# An antibody Fv against a DUF2187 protein

The target, a DUF2187 domain-containing protein from Lactobacillaceae (possibly one domain of it): MAQISVGDRVKCQKNGNTDYDFYAKVEKIYENSAFVTITHYDLRDDINVAELQYRAVIALKKMKPAKPTAGEAKQLQAVSAAMLAE

The starting Fv: VH: EVQLLQSGAELVRPGALVKLSCKASGFTSSNYDIHWVKQRPEQGLEWFGWIQMSDGVLIYDPKFQGKASITADTSSNTAYLQLSSLTSEDTAVYYCAGDRGYRIYIEYWGQGTSVTVSS VL: DVLMTQTPLSLPVSLGDQASISCRSSQSSRRFVLIPVIEWYLQKPGQSPKLLIYKRSNRASGVPDRFSGSGSGTDFTLKISRVEAEDLGVYYCFQSFDAPFTFGGGTKLEIK

Co-folded model of the target and the binder:
């Protein structure tokens, strides 16, 4: 299992709070989970991700180091400063 | 409509182990979280743990690691708090409290369970 | 860890007075989120805490409009424009933007 550190970019498996996998930045590490800020998500989760204020706690085993591919970056919704300024 | 019903008061001896329960009802989905909060007599509130009921993910305050063990039975909507190696410092009311999963603030509170550690 | 320093510890008032309770975080909430997750709770004697204000400034259902929350960065305030007898008890601020989450030390609102 790849070691996850603060500042890493990760792909996270969906949990009960989102319907689709998402990409995030690791902000803090706990014993077997991490607090992350969402960077890219499936637009069908738009309301769910906004309710989370673009953040989540995800089990370490449910994430891996990754950034969106070029294709994914075109199709996923990126979190912007305007979204966070609500 | 949402209710958190906690188990009854406990009177226990030092060194003992106690397991408290918190039964949730009225949530419209399994996407809710249970928090545990300690209040010693005449003292303030102290958060010490969180369990995501949707997937069982846990966070503890490091000061409570080893003292507190939080578990859940999602089929019965019940969270549990186990306290071990009890001392007089563990005498407190223990609250469970809930949020709606993708809300990030505690909205609902149980009635509290009094734990008294008496030698 | 983020500490919440709450002042005053005791706030004696007369009915009808304004009351103001301050809570200061040891780190700016903007390191974690742009919209602070700061809540205020009231605990009356013998009762569980009850939510008054969520996400800094939103009143919970059934909370009178004489309660208001405000603040930014590290400084947050709960105001009561006209204190009534049912407002007496202990007020707590709470941060949930960085685990472990933390309460302020409490402010006892009481009749002088």
């Amino acid at each position: 299992m790849a070691q996850i550190s603060v500042g890493d970019r990760v792909k996270c498996q969906k949990n009960g709070n989102t319907d689709y996998d998402f990409y995030a930045k690791v902000e803090k590490i706990y014993e077997n989970s991490a607090f992350v800020t969402i960077t890219h998500y499936d637009l069908r989760d738009d309301i769910n991700v906004a309710e989370l204020q673009y953040r989540a706690v995800i089990a370490l085993k449910k994430m891996k180091p990754a950034k969106p591919t070029a294709g994914e970056a075109k199709q996923l919704q990126a979190v912007s400063a305007a979204m966070l300024a609500e | 409509e949402v209710q958190l019903l906690q188990s009854g008061a406990e009177l226990v001896r030092p060194g003992a182990l106690v397991k408290l329960s918190c039964k949730a009802s009225g949530f419209t989905s399994s996407n809710y979280d249970i928090h545990w909060v300690k209040q010693r007599p005449e003292q303030g509130l102290e958060w010490f743990g969180w369990i995501q009921m949707s997937d069982g993910v846990l966070i503890y305050d490091p000061k409570f690691q080893g003292k507190a063990s939080i578990t859940a039975d999602t089929s019965s909507n019940t969270a549990y708090l186990q306290l071990s190696s009890l001392t007089s410092e563990d005498t407190a009311v223990y609250y469970c409290a809930g949020d709606r999963g993708y809300r990030i603030y505690i909205e609902y509170w149980g009635q509290g369970t009094s734990v008294t550690v008496s030698s | 860890d983020v500490l919440m320093t709450q002042t005053p510890l005791s706030l004696p008032v007369s009915l009808g007075d304004q009351a103001s309770i301050s809570c200061r975080s040891s780190q700016s909430s903007r390191r974690f989120v742009l919209i602070p997750v700061i809540e205020w709770y009231l605990q009356k004697p013998g009762q569980s805490p009850k939510l008054l204000i969520y996400k800094r400034s939103n009143r919970a259902s059934g909370v009178p409009d004489r309660f208001s929350g405000s603040g930014s960065g590290t400084d947050f305030t709960l105001k009561i424009s006209r204190v009534e007898a049912e407002d007496l008890g202990v007020y707590y601020c709470f941060q949930s933007f960085d685990a472990p989450f933390t309460f302020g030390g409490g402010t006892k609102l009481e009749i002088k």

Numbering runs sequentially along each chain. H: and L: mark the binder's heavy and light chains; target residues have no prefix. All structures and effects on binding were computed, not measured.

The site combined strands, loops and helices. CDR-H2 lay against Y30, V57 and A59, CDR-H3 met E51 and R55, and CDR-L3 engaged K28, Y30 and R55. CDR-H1 touched G16, while CDR-L1 reached R55 and L84. Each step was compared with the parent, the best design up to then.

## 1. H:I59V

Relative to the parent, H:I59V weakened the predicted association. The CDR-H2 isoleucine had packed against Y30 and V57. Valine, one carbon shorter, may have struggled to span both, but the variant could not be placed reliably enough to tell.

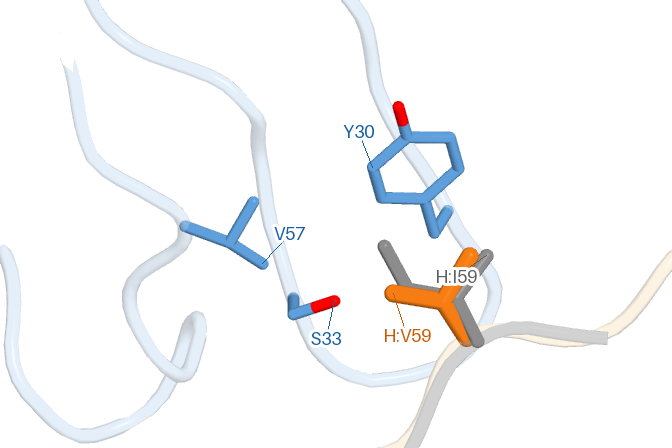
H:I59V beside Y30, S33 and V57, with the old side chain gray, the new one orange and target residues blue. The close-ups each come from a single predicted structure, whose polar contacts are dashed; the discussion ignores those that don't recur across predictions.

## 2. L:A99M

The L:A99M variant was predicted to bind worse than the parent. This CDR-L3 alanine had rested on Y30 and hydrogen-bonded to K28 through its backbone. No trustworthy arrangement emerged with the flexible methionine, so the cause remained unclear.

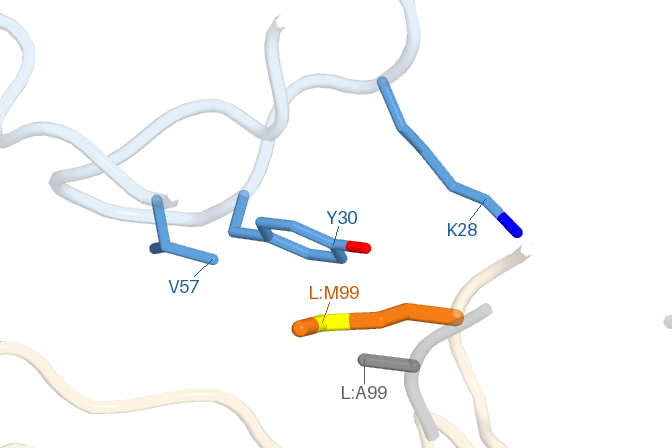
L:A99M with K28, Y30 and V57.

## 3. H:Y102R

With H:Y102R, the complex was expected to form more readily. The CDR-H3 tyrosine had only packed against E51. Arginine formed a salt bridge with it, hydrogen-bonded to N48 and the backbone of G16 and N17, and lay against L52. A long, positive side chain with several hydrogen-bond donors apparently suited this acidic, polar patch. The variant became the parent.

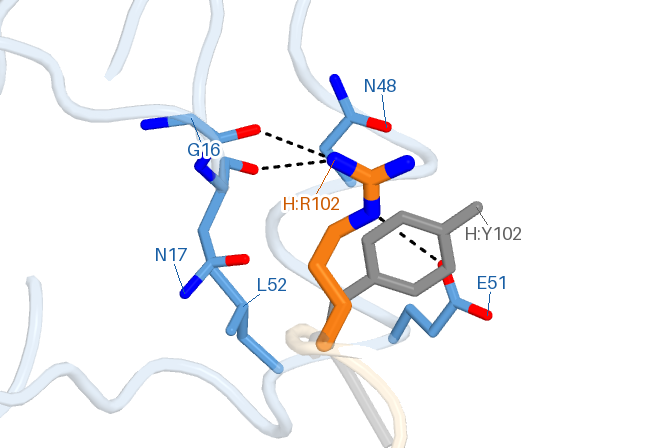
H:Y102R among G16, N17, N48, E51 and L52.

## 4. L:V37F

L:V37F moved predicted binding in neither direction. The CDR-L1 valine had grazed Q53, whereas phenylalanine packed against Q53 and R55, and H:Q52 gained a hydrogen bond to the V57 backbone. These additions brought no evident benefit, and valine stayed.

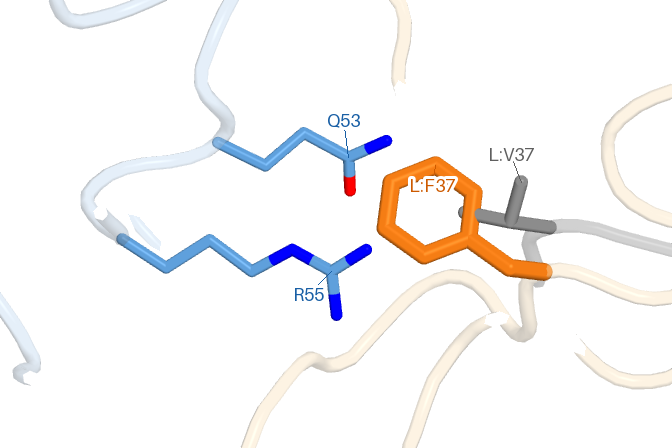
L:V37F near Q53 and R55.

## 5. H:R103L

H:R103L did not appreciably alter the modelled association. The CDR-H3 arginine had only brushed E51, and leucine made no lasting contact. With H:R102 already pairing with E51, a second positive charge was probably dispensable. The mutation was not kept.

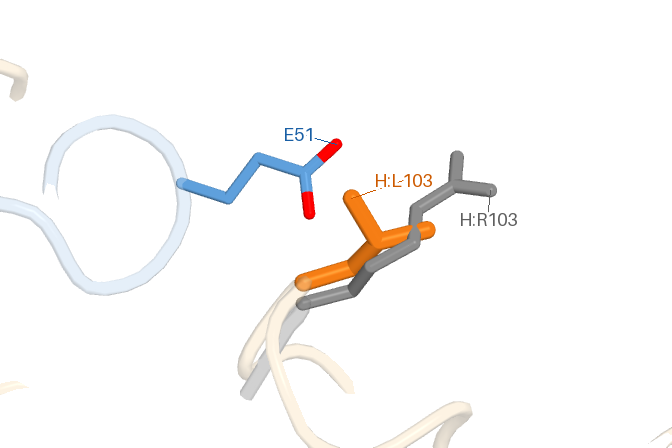
H:R103L with E51.

## 6. H:N31L

According to the prediction, H:N31L bound much as the parent did. Leucine in CDR-H1 traded asparagine's hydrogen bonds to N17 and the G16 backbone for packing on G16. Bonds at an interface edge compete with water, which may explain the even exchange. Asparagine was retained.

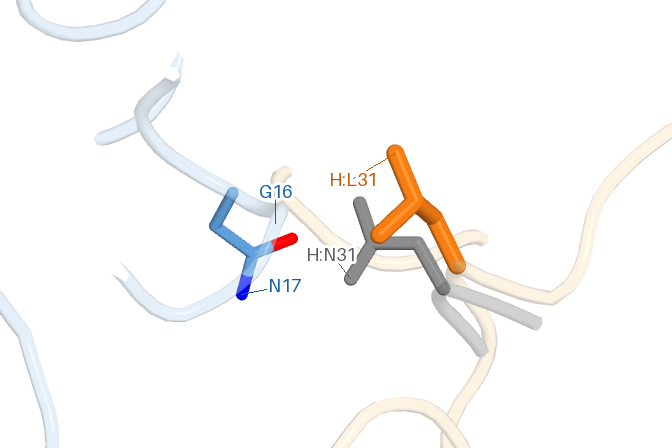
H:N31L beside G16 and N17.

## 7. L:S96R

With L:S96R, the complex was predicted to form less readily. Both serine and arginine made a backbone hydrogen bond from CDR-L3 to R55, so the contacts did not explain the decline. Extra bulk, or positive charge near R55, may have been responsible.

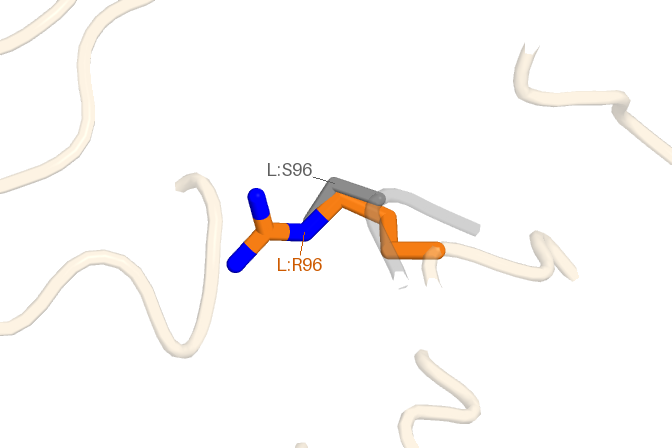
L:S96R, with no target residue close enough to be drawn.

## 8. L:S96K

For L:S96K, the direction of predicted binding was downward. Lysine lost the backbone bond to R55 and found no stable replacement. Two long, positive side chains had now fared worse than serine, although size and charge could not be separated as causes.

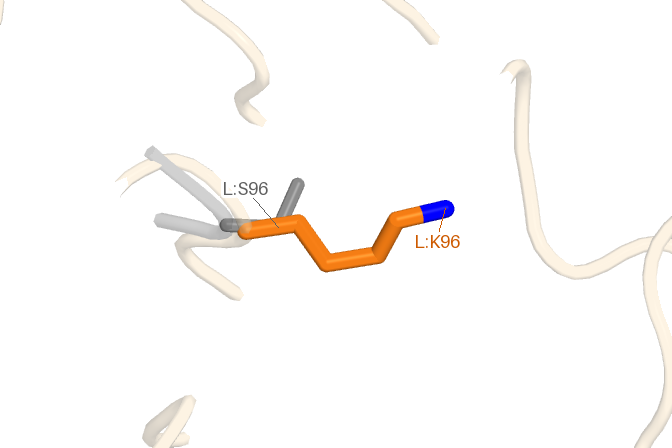
L:S96K, with no target residue within drawing range.

## 9. H:I104W

H:I104W strengthened the predicted association. The CDR-H3 isoleucine had scarcely reached R55. Tryptophan packed against F35, L52, Q53, R55, A56 and V57 and hydrogen-bonded to the L52 backbone. Its broad ring probably filled a partly hydrophobic space, with the indole NH supplying a polar anchor.

H:Q52 and H:R102 gained bonds to the backbone of V57 and L52, respectively. H:R102 lost those to N48 and the N17 backbone, and L:V33 left R55. This variant became the parent.

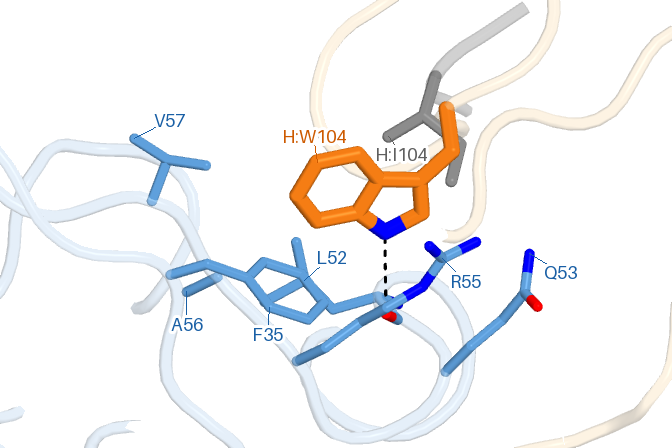
H:I104W with F35, L52, Q53, R55, A56 and V57.

## 10. L:A99D

The L:A99D variant was predicted to bind far worse than the parent. Aspartate kept alanine's contacts and added a salt bridge to K28 and a hydrogen bond to Y30, so the contacts gave no reason for the drop. Stripping water from a carboxylate, next to the already negative L:D98, may have cost more than the new bonds returned.

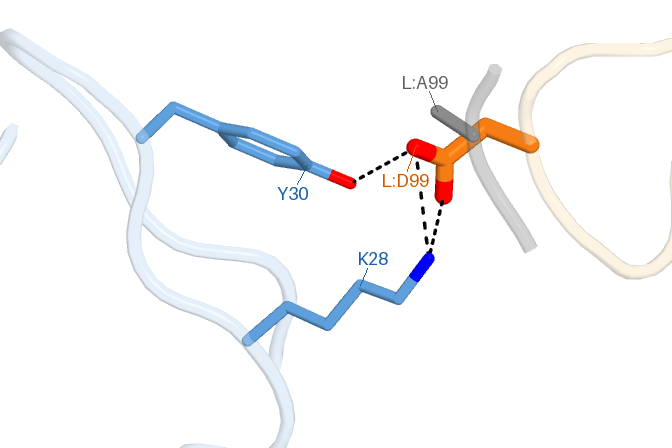
L:A99D beside K28 and Y30.

## 11. H:N31K + H:R102E + L:L34W

After H:N31K + H:R102E + L:L34W, the complex was expected to form much less readily. H:K31 exchanged hydrogen bonds to G16 and N17 for packing and a salt bridge to D19. L:W34 lay on L84, leaving the leucine's partners F35, T37 and R55. H:E102 lost the E51 salt bridge, though it hydrogen-bonded to N17 and the V57 backbone. Charge reversal near E51 was a plausible cause, but it was not tested alone.

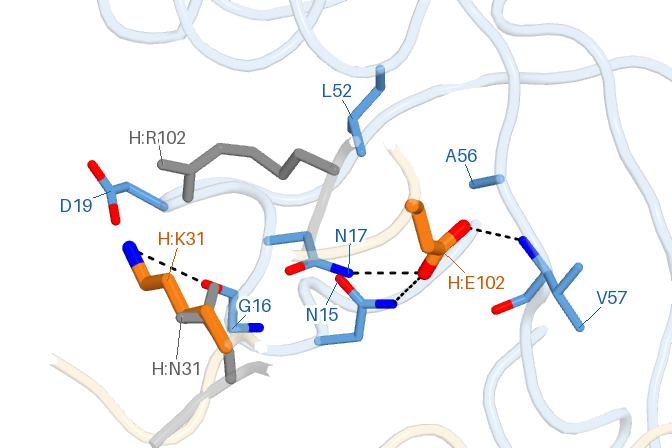
H:R102E and H:N31K with N15, G16, N17, D19, L52, A56 and V57.

## 12. H:I59V + H:R102F + L:F32V

H:I59V + H:R102F + L:F32V sent predicted binding sharply downward. H:V59 held Y30 but lost V57. H:F102 still touched E51 but could not form a salt bridge, and lost the packing on N17 and N48. In CDR-L1, L:V32 added F35 and T37 to its contact with E27. The heavy-chain losses echoed steps 1 and 3, although their shares were unresolved.

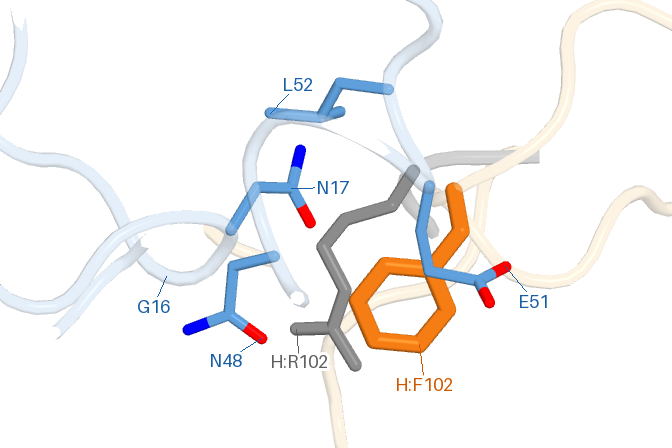
H:R102F with G16, N17, N48, E51 and L52.

## 13. H:L58I + L:V33I + L:S96R

H:L58I + L:V33I + L:S96R greatly weakened the modelled association. H:I58 lost a faint contact with S33, L:I33 left L84 to skim R55, and L:R96 lacked serine's backbone bond to R55. H:W104 also came away from A56 and V57, suggesting a shifted pose. L:S96R had been unfavorable alone, but need not have caused the whole decline.

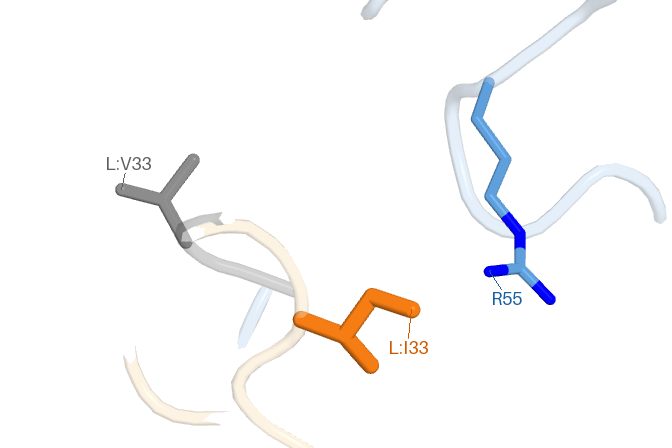
L:V33I near R55, with the old binder laid onto the new pose.

## 14. L:V33G + L:D98E + L:A99F

The L:V33G + L:D98E + L:A99F variant was predicted to bind better than the parent. Glycine gave up most of the packing on L84, and glutamate preserved the K28 salt bridge. Phenylalanine kept alanine's contacts with K28 and Y30 and also reached V57, while H:R102 lost its backbone bond to L52. An uncharged, rigid ring may have suited the Y30 and V57 surface better than methionine or aspartate, but no mutation could be credited individually. All three were carried forward.

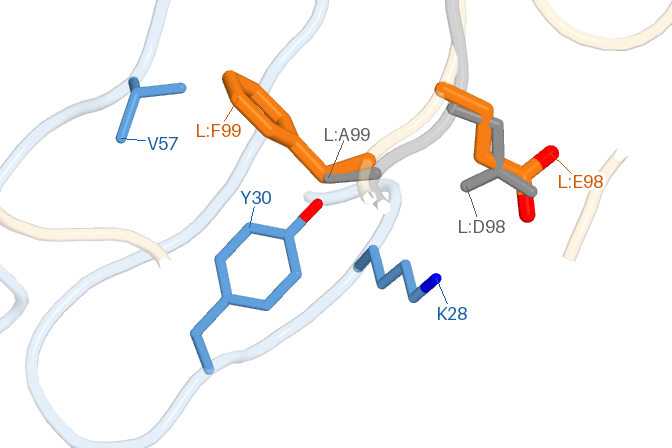
L:A99F and L:D98E with K28, Y30 and V57.

## 15. H:L58Y

With H:L58Y, the complex was expected to form about as readily. The CDR-H2 leucine had grazed S33, and tyrosine merely extended that light touch to E31 and N32. The position seemed too peripheral to exploit a larger ring, and leucine remained.

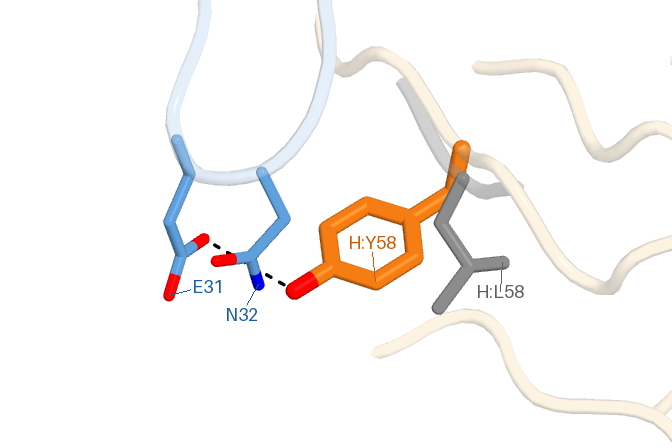
H:L58Y near E31 and N32.

## 16. L:R30L

Predicted binding held level with L:R30L. The CDR-L1 arginine had just reached L84 and A85, and leucine made no persistent contact. Elsewhere, H:R102 regained its bond to N48, L:L34 met T37, and L:F99 lost its backbone bond to K28. The arginine appeared to contribute little, but the parent stood.

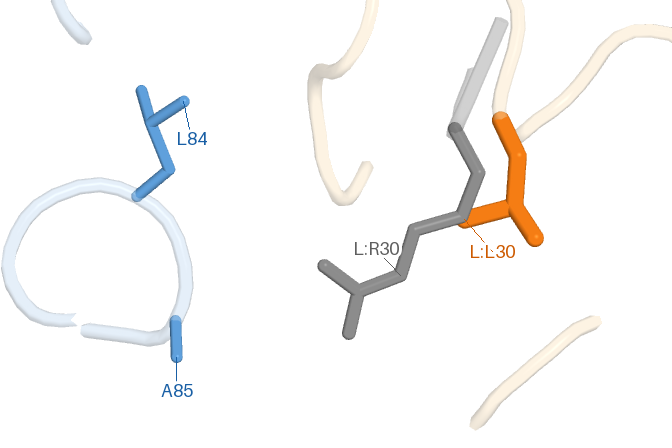
L:R30L with L84 and A85.

## 17. L:L34W

L:L34W left the predicted association essentially unchanged and was not adopted. Tryptophan packed against R55 as leucine had, while L:F32 gained T37 and L:E98 lost its K28 salt bridge. This tolerance suggested that L:L34W was not the main problem in step 11, though the parents differed.

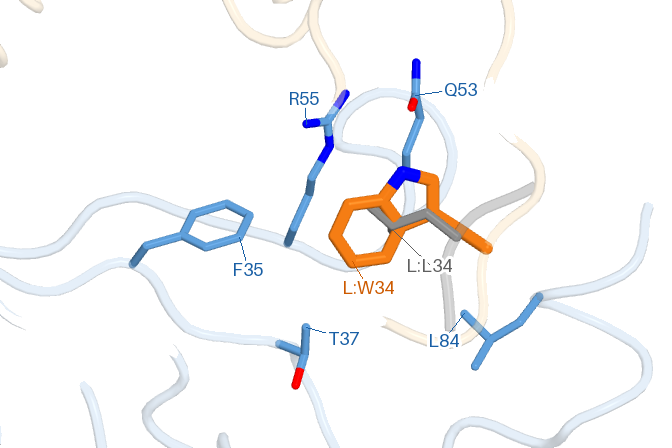
L:L34W with F35, T37, Q53, R55 and L84.

## The resulting design

The best design came from step 14 and carried H:Y102R + H:I104W + L:V33G + L:D98E + L:A99F. It was predicted to bind far better than the starting Fv, with a confidently modelled interface.

Its sequence: VH: EVQLLQSGAELVRPGALVKLSCKASGFTSSNYDIHWVKQRPEQGLEWFGWIQMSDGVLIYDPKFQGKASITADTSSNTAYLQLSSLTSEDTAVYYCAGDRGRRWYIEYWGQGTSVTVSS VL: DVLMTQTPLSLPVSLGDQASISCRSSQSSRRFGLIPVIEWYLQKPGQSPKLLIYKRSNRASGVPDRFSGSGSGTDFTLKISRVEAEDLGVYYCFQSFEFPFTFGGGTKLEIK

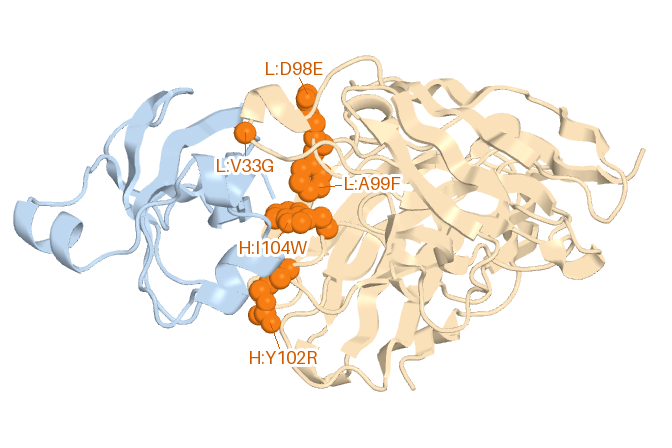
The final complex, with the target pale blue, the binder pale orange and side chains that differ from the start as orange spheres.

## What the target wants

The predictions favored two CDR-H3 anchors, each supported by a single mutation: arginine at H:102, pairing with E51, and tryptophan at H:104, covering L52, R55, A56 and V57. They also favored hydrophobic cover over Y30 and V57, from isoleucine at H:59 and, less certainly, phenylalanine at L:99. Serine suited L:96, where the backbone bonded to R55, and the best designs kept an acidic residue at L:98 facing K28.

The models argued against arginine or lysine at L:96, aspartate or methionine at L:99, shortening H:I59, and combinations that removed H:R102. Single substitutions at H:31, H:58, H:103, L:30, L:34 and L:37 made little difference. Added contacts alone did not ensure better predicted binding; the clearest gains came where a side chain matched the charge or shape of the surface it faced.